# Antibody variants against a Streptomyces cysteine-rich CPCC domain-containing protein

Target sequence: MSDRYPCPCCGHRVLDAMPGSYEICPVCFWEDDGVQFRWPTMPGGANQISLIEAQRNYQDFGACDQHGRRYVRPPAEDEPLAPAWRPIDLTRDSFEDWSAEDRVPWPEDRSVLCWWLPTFWRRDHP

Starting Fv, with each chain numbered sequentially: VH: QVQLVQSGAEVKKPGASVKVSCKASGYTFTDYPMNWVRQATGQGLEWMGWMYLENGFTGYAQKFQGRVTMTRNTSISTAYMELSSLRSEDTAVYYCARWFSPYDDDDDDNKDVWGQGTTVTVSS VL: QSVLTQPPSVSAAPGQKVTISCSGSSSNIGKYAVYWYQQLPGTAPKLLIYSNNIRPSGIPDRFSGSKSGTSATLGITGLQTGDEADYYCGTRDVSNGDYYVFGGGTKLTVL

This is the structural model for those sequences.
């Protein structure tokens, strides 16, 4: 459907809501944990591994982790890769330190957390 | 074997505080968030809050904001929930729970895990 | 008083089908995955359905979940007397800081 959103791990348009939905992606088996979406280097959320590790795993063997290989399927014809989506590149994309005590409040517009969009809130951050 | 073992039953007077412990075993404690849920006798489930154990990030249900504090000691794999300014309506069974996670090495380890419950009775 | 509304009770005969509804809003079911829990008398809850419609391993396929708009439904076919329990929907709610919420619960009686 044209209103579906990309999975943060694999980029395929499978989610019924914006990233942070807590749906499990049928293509890569990543659970869309909103905390791990905002802090993509943090392990120990809904997923044992971090989002960045899961993205690497998907590129390497087609699932967010080894366990997920039993549950995944290829994307359907109506589940294309979102045109602007790409994996996180830490040389281009800046994220908050999840271990820091002083945290910026959650944004009202959660689309600013999407690193692949021009509206990404840390786009020009050093 | 994955399990959550909670501290024993408590009887408290109105105005007191209670601190319930929840010790995890059989898995890496900080790999999963911890949730706290309570249930008064004959009543429904009431979510109280959660903690992401790796970084200590918490979220409390608005009803309990200001009265509940969730903490953890990662060196002994134990989570705590403290509820202050107790009143009779706080009489309930309190559960800690590790909810379902997609990570799993076998099926028995990849399901939600609930503690046995801790009964807290508030009476004058 | 939960933002997720369930009927207080439902009943059906053994072998029949029952559905349990969970009505929410665009701030919860409309945005977030729905979970269903079974609580047998005197026990802790048990997960039946996650991610709207997926059964964990060990849950029989006569339990099913679905979601449409701001409502979710648990379906149980081939009812057995052992299915008598309280059933809860649960999800997150953006108006509550993305914190979790349970429905009020539904008592299923198998006549």
């Amino acid at each position: 459907m044209s209103d579906r959103y990309p999975c943060p791990c694999c980029g395929h348009r499978v989610l019924d809501a914006m990233p942070g939905s807590y749906e499990i992606c049928p293509v890569c088996f990543w659970e869309d944990d909103g905390v791990q979406f905002r802090w993509p280097t943090m392990p120990g959320g809904a997923n044992q591994i971090s989002l960045i590790e899961a993205q690497r795993n998907y590129q390497d063997f087609g699932a967010c982790d080894q366990h997920g290989r039993r549950y995944v399927r290829p994307p359907a014809e109506d589940e294309p890769l979102a045109p602007a989506w790409r994996p996180i590149d830490l040389t281009r994309d800046s994220f908050e330190d999840w271990s820091a005590e002083d945290r910026v409040p959650w944004p009202e517009d959660r689309s600013v957390l999407c690193w692949w969009l021009p509206t990404f809130w840390r786009r020009d951050h050093p | 074997q994955v399990q959550l073992v909670q501290s024993g039953a408590e009887v408290k007077k109105p105005g007191a505080s209670v601190k319930v412990s929840c010790k995890a075993s059989g898995y890496t404690f900080t790999d999963y968030p911890m949730n706290w849920v309570r249930q008064a006798t004959g009543q429904g489930l009431e979510w109280m809050g959660w903690m992401y154990l790796e970084n200590g990030f918490t979220g409390y249900a608005q009803k309990f904001q200001g009265r509940v504090t969730m903490t953890r000691n990662t060196s002994i794999s134990t989570a705590y929930m403290e509820l202050s300014s107790l009143r009779s309506e706080d009489t309930a069974v309190y559960y800690c729970a590790r909810w379902f996670s997609p990570y799993d090495d076998d099926d028995d380890d990849n399901k939600d895990v609930w503690g046995q419950g801790t009964t807290v009775t508030v009476s004058s | 008083q939960s933002v997720l509304t369930q009927p207080p009770s439902v009943s059906a005969a053994p072998g029949q089908k029952v559905t349990i509804s969970c009505s929410g809003s665009s701030s919860n079911i409309g945005k977030y995955a729905v979970y269903w829990y079974q609580q047998l008398p005197g026990t802790a809850p048990k997960l039946l359905i996650y991610s709207n419609n997926i059964r964990p391993s060990g849950i029989p396929d006569r339990f099913s979940g679905s979601k449409s708009g701001t409502s979710a439904t648990l379906g149980i076919t081939g009812l057995q007397t052992g299915d008598e329990a309280d059933y809860y929907c649960g999800t997150r709610d953006v108006s509550n800081g993305d914190y979790y919420v349970f429905g009020g619960g539904t008592k299923l009686t198998v006549l």

All structures and binding effects described here were predicted by computation, and none was measured.

## CDR-L3 and CDR-H3

The light Arg92Trp variant was expected to bind on par with the starting design, which remained the running best. Both side chains lay against target Tyr22. Arginine and tryptophan each offer a flat face to an aromatic ring, which may have made them interchangeable in this background.

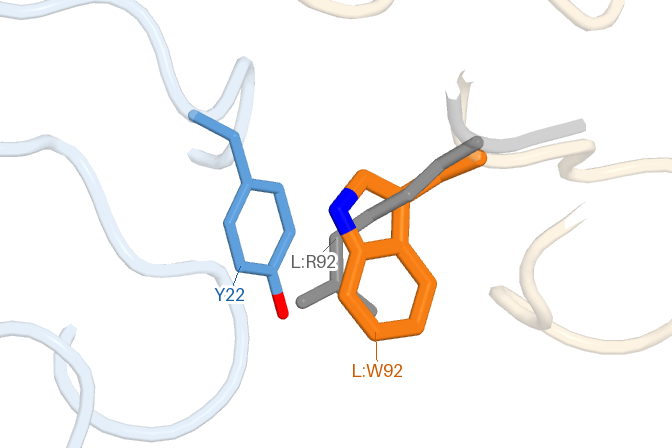
Light Arg92Trp beside target Tyr22, with the old side chain in gray, the new one in orange and the target in blue. Dashes in these pictures mark polar contacts in a single prediction; the discussion ignores those that don't recur across predictions.

After heavy Tyr103His, the antibody was predicted to bind far more tightly. Tyrosine had rested on target Gln48, whereas histidine met target Phe29 and Asn47 and hydrogen-bonded to Asn47 and Asp65. Its compact ring, able to donate and accept hydrogen bonds, probably suited this polar patch. Heavy Tyr32 and Asp104 took over the contact with target Gln48, and this variant became the running best.

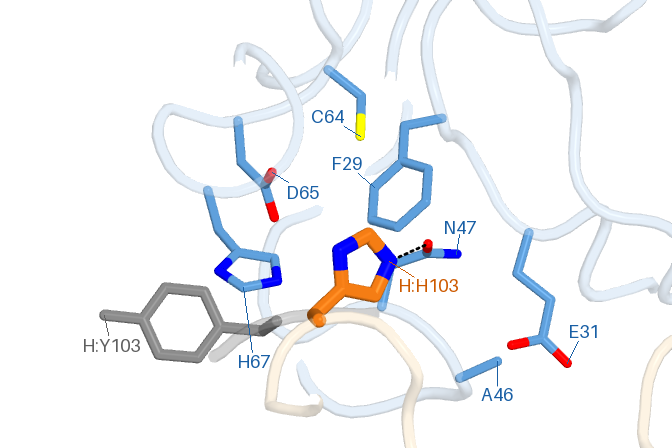
Heavy Tyr103His among target Phe29, Asn47, Asp65 and His67.

Introducing heavy Asp105Glu gave no real shift in modelled binding, and the swap was not kept. Both acids only grazed target His67, so the extra methylene apparently found nothing useful to reach.

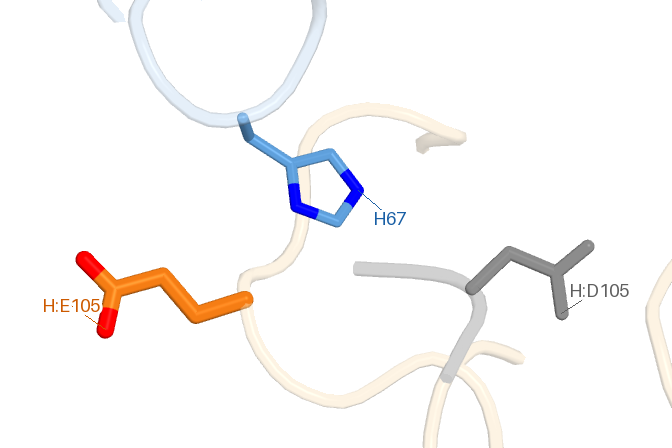
Heavy Asp105Glu near target His67, with the old binder laid onto the new pose.

## CDR-L1 and CDR-H2

Set against the running best, the light Lys31Gly variant was about equal in predicted binding. Lysine had only brushed target Ala17 and Ser21, as did glycine, suggesting that the side chain contributed little at this stage. Lysine stayed.

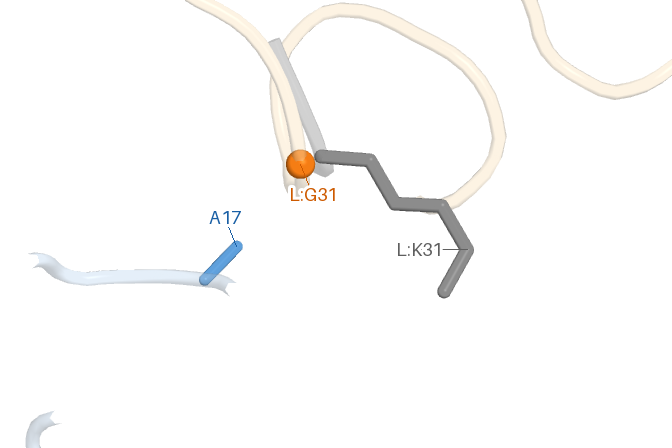
Light Lys31Gly near target Ala17.

Heavy Asn55His weakened computed binding and was dropped. Both residues sat against target Met42 and Trp98, but a hydrogen bond from the binder's backbone to target Arg103 gave way to one between histidine and Trp98. The bulkier ring may have seated the loop less well, despite new contacts elsewhere.

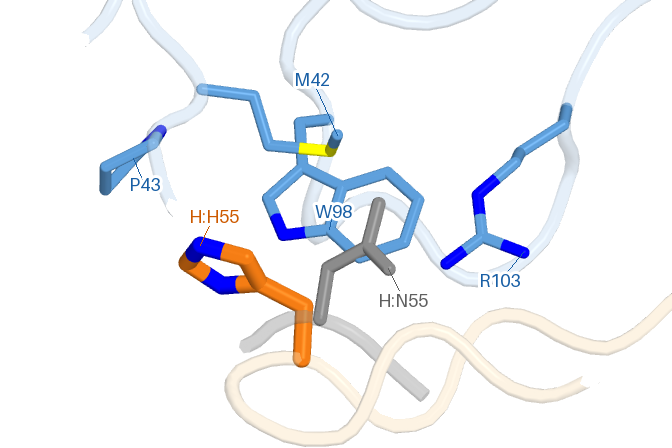
Heavy Asn55His with target Met42, Pro43, Trp98 and Arg103.

## Heavy 103 and the loops around target Tyr22

The sequence containing heavy His103Tyr/heavy Asp105Ile/light Arg92Tyr bound more tightly in the prediction and became the running best. The restored heavy Tyr103 now touched target Asn47, Gln48 and His67, hydrogen-bonding to Asp65 and the Gln48 backbone. Heavy Ile105 put a nonpolar side chain against target Phe29 and Tyr71, which aspartate had not engaged, and light Tyr92 stayed on target Tyr22. No swap could be credited alone, though tyrosine's fit at heavy 103 seemed to depend on its surroundings.

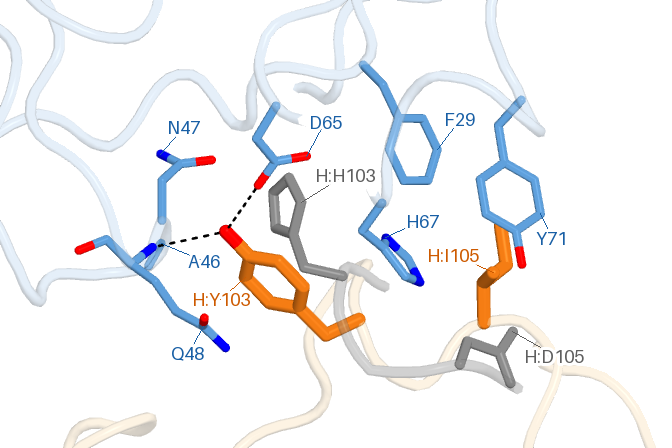
Heavy His103Tyr/Asp105Ile with target Phe29, Asn47, Gln48, Asp65, His67 and Tyr71.

For heavy Asp31His/heavy Tyr103Asn/light Tyr32Glu, binding was expected to be far weaker than the running best's, and none of the swaps was kept. Heavy His31 hydrogen-bonded to target Gln48, which aspartate had simply touched. Heavy Asn103 bonded to target Asn47 and the Phe29 backbone in place of Asp65 and Gln48. Light Glu32 retained target Ser21 but lost Gly20, Tyr22 and Arg110. Removing two aromatic rings plausibly hurt, although the antibody also shifted on the target, blurring the cause.

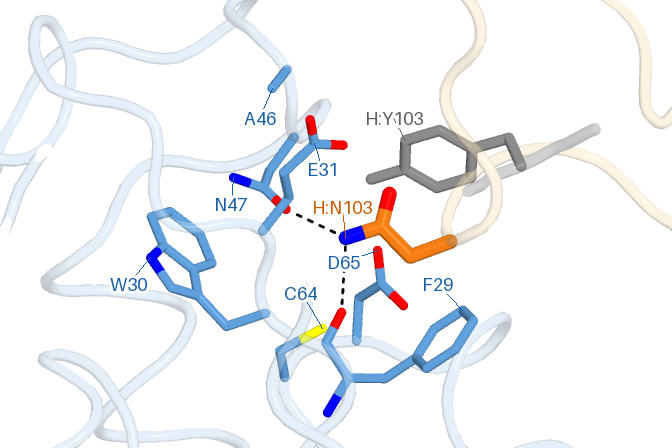
Heavy Tyr103Asn among target Phe29, Asn47 and Asp65.

After light Val94Phe, the antibody was predicted to bind more tightly, and the swap was carried forward. Valine had reached only target Trp106, while phenylalanine also met Tyr22, Gly34 and Val35. A larger hydrophobic side chain probably suited this mostly nonpolar patch.

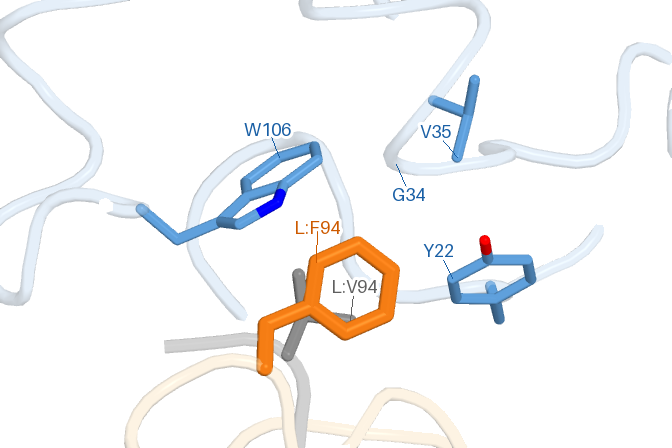
Light Val94Phe with target Tyr22, Gly34, Val35 and Trp106.

## The surfaces at target Asp33 and Tyr71

Introducing heavy Tyr52His/Thr58Glu/Asp106Leu brought a large decline in modelled binding, so the running best stood. Heavy Tyr52 had hydrogen-bonded to target Asp33 and lain against Val35, Met42 and Gly45, whereas histidine reached only Gly44. Heavy Glu58 preserved the bond from its own backbone to target Arg103. Heavy Leu106 gave up a hydrogen bond to target Tyr71 while adding contact with Phe29, His67 and Gly68. Either lost hydrogen bond could have mattered, but neither swap was tested alone.

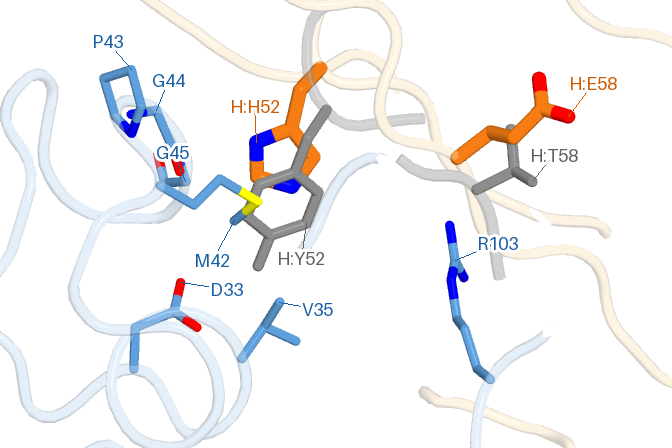
Heavy Tyr52His/Thr58Glu with target Asp33, Val35, Met42, Gly44 and Arg103.

Compared with the running best, heavy Asp106Leu/light Tyr35Glu/light Tyr92Thr was far inferior in predicted binding and was set aside. Leucine again touched target Tyr71 without the hydrogen bond. Light Tyr35 had skimmed target Tyr22 and Glu31, while glutamate made no lasting contact, perhaps repelled by Glu31. Light Thr92 still met target Tyr22, with less surface to offer. The individual effects could not be separated.

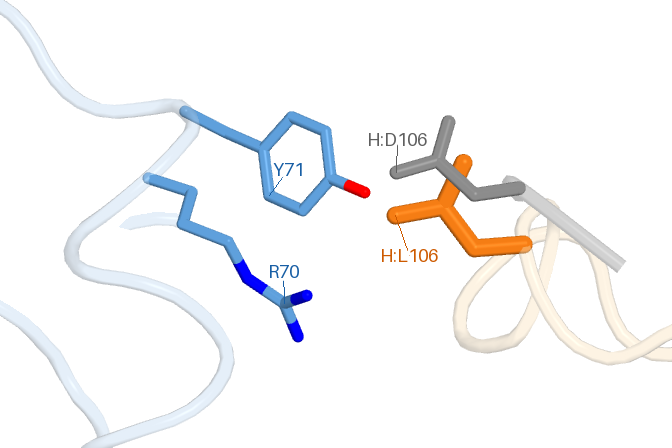
Heavy Asp106Leu beside target Arg70 and Tyr71.

## The patch at target Ile24 and Phe29

Heavy Pro102Tyr/light Tyr50Phe/light Tyr92Val greatly weakened computed binding and was not adopted. Heavy Tyr102 kept proline's contacts with target Ile24 and Phe29 but lost Glu31. The framework residue light 50, stripped of its hydroxyl, no longer held target Ile24, while light Val92 remained on Tyr22. Heavy Tyr103 also lost its bond to the target Gln48 backbone, suggesting that the combination disturbed CDR-H3.

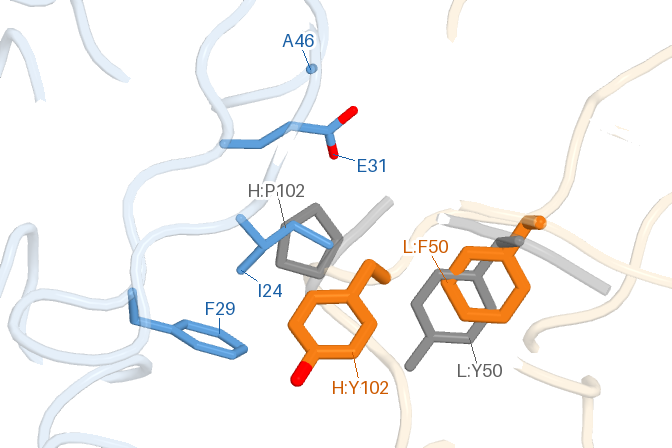
Heavy Pro102Tyr/light Tyr50Phe with target Ile24, Phe29, Glu31 and Ala46.

The sequence containing heavy Pro102Lys bound more loosely in the prediction, so proline stayed. Lysine hydrogen-bonded to target Asn47 and the Phe29 backbone but left Ile24 and Glu31. Those bonds apparently did not make up for proline's compact fit or its stiffening of the loop.

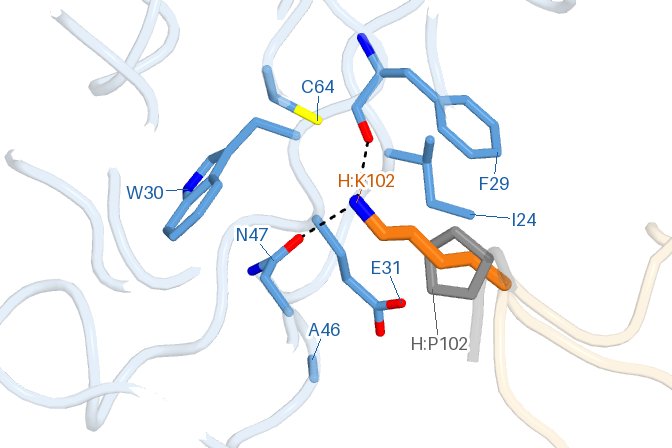
Heavy Pro102Lys among target Ile24, Phe29, Glu31 and Asn47.

## Around target Tyr22 and Glu31

For light Tyr92Trp, expected binding was far weaker than the running best's, and tyrosine was retained. Both rings lay on target Tyr22, so the local contact did not explain the drop. Elsewhere, light Phe94 lost target Gly34 and heavy Tyr52 no longer pressed against Asp33. Tryptophan had matched arginine earlier, so tyrosine may simply have fitted better than either, though the backgrounds differed.

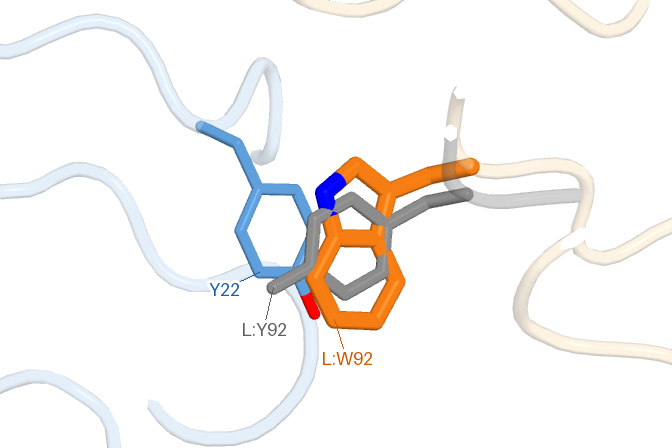
Light Tyr92Trp beside target Tyr22.

After heavy Ser101Trp, the antibody was predicted to bind far more loosely, and serine was kept. Serine had made only glancing contact with target Glu31 and Ala46, and tryptophan scarcely reached Gln48. Its bulk probably displaced the loop, since heavy Pro102 lost target Glu31 and heavy Tyr103 lost Asn47 as new contacts formed with target Tyr71.

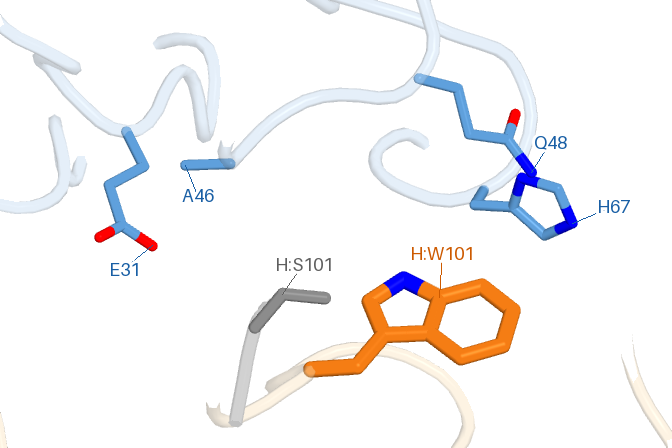
Heavy Ser101Trp with target Glu31, Ala46, Gln48 and His67.

Introducing light Phe94Leu left modelled binding about the same, and phenylalanine stayed. Leucine touched only target Trp106, as valine had, so the ring's wider contacts were evidently not essential. Leucine's greater size than valine may have sufficed, or new contacts with target Glu108, including a salt bridge from light Lys31, may have compensated.

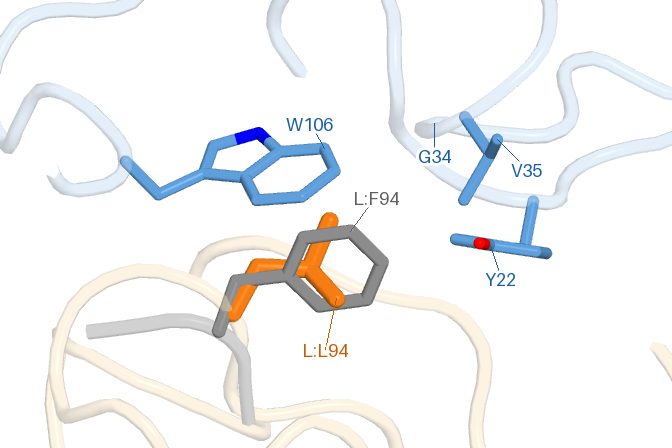
Light Phe94Leu with target Tyr22, Gly34, Val35 and Trp106.

Set against the running best, light Ala33Lys was far inferior in predicted binding and was discarded. Alanine had tucked against target Tyr22 and formed a backbone-to-backbone hydrogen bond with Ser21. Lysine lost both and lay on target Glu23 instead. The long side chain probably prevented the backbones from approaching closely.

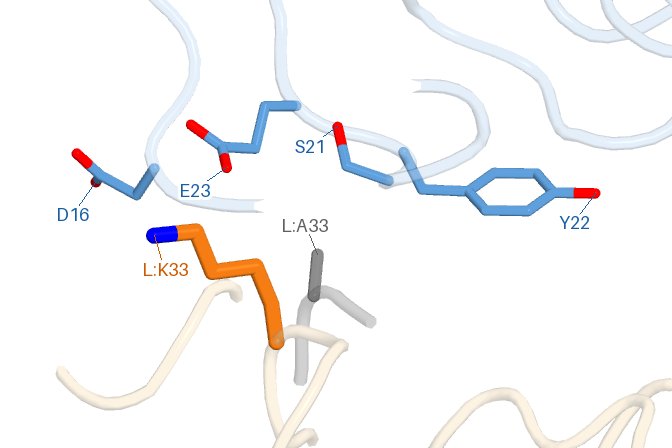
Light Ala33Lys with target Asp16, Ser21, Tyr22 and Glu23.

## The whole interface

The best design overall carried heavy Asp105Ile/light Arg92Tyr/light Val94Phe, with heavy 103 back at its starting tyrosine. It was predicted to bind far better than the start, with a confidently modelled interface.

Final sequence: VH: QVQLVQSGAEVKKPGASVKVSCKASGYTFTDYPMNWVRQATGQGLEWMGWMYLENGFTGYAQKFQGRVTMTRNTSISTAYMELSSLRSEDTAVYYCARWFSPYDIDDDDNKDVWGQGTTVTVSS VL: QSVLTQPPSVSAAPGQKVTISCSGSSSNIGKYAVYWYQQLPGTAPKLLIYSNNIRPSGIPDRFSGSKSGTSATLGITGLQTGDEADYYCGTYDFSNGDYYVFGGGTKLTVL

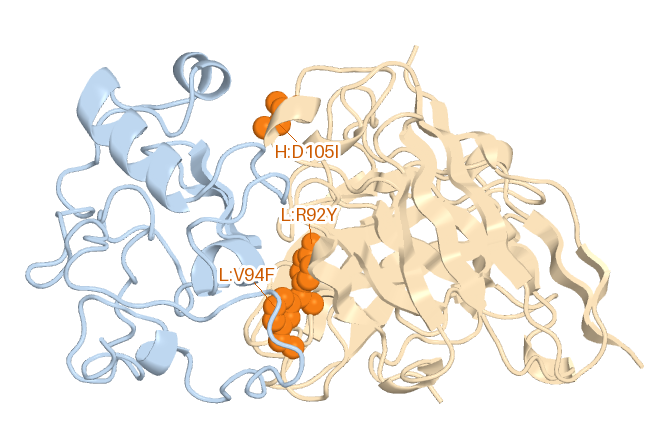
The final complex, with the target in pale blue, the binder in pale orange and side chains that differ from the start as orange spheres.

On the light chain, the predictions favored surrounding target Tyr22 with tyrosines at 32 and 92 and a small residue at 33, plus a hydrophobic side chain larger than valine at 94 against target Trp106. On the heavy chain, they favored a small residue at 101, proline at 102 and a hydrogen-bonding ring at 103 that reached target Asp65. Nonpolar heavy Ile105 on target Phe29, heavy Tyr52 bonded to target Asp33 and heavy Asp106 bonded to target Tyr71 also belonged to the preferred interface, although their support, like that for light Tyr32, came only from combined swaps.

The predictions disfavored tryptophan at heavy 101 or in place of light Tyr92, lysine at heavy 102 or light 33, and histidine at heavy 55. Added bulk appeared useful where it reached nonpolar target surface, and costly where it unsettled a closely fitting loop.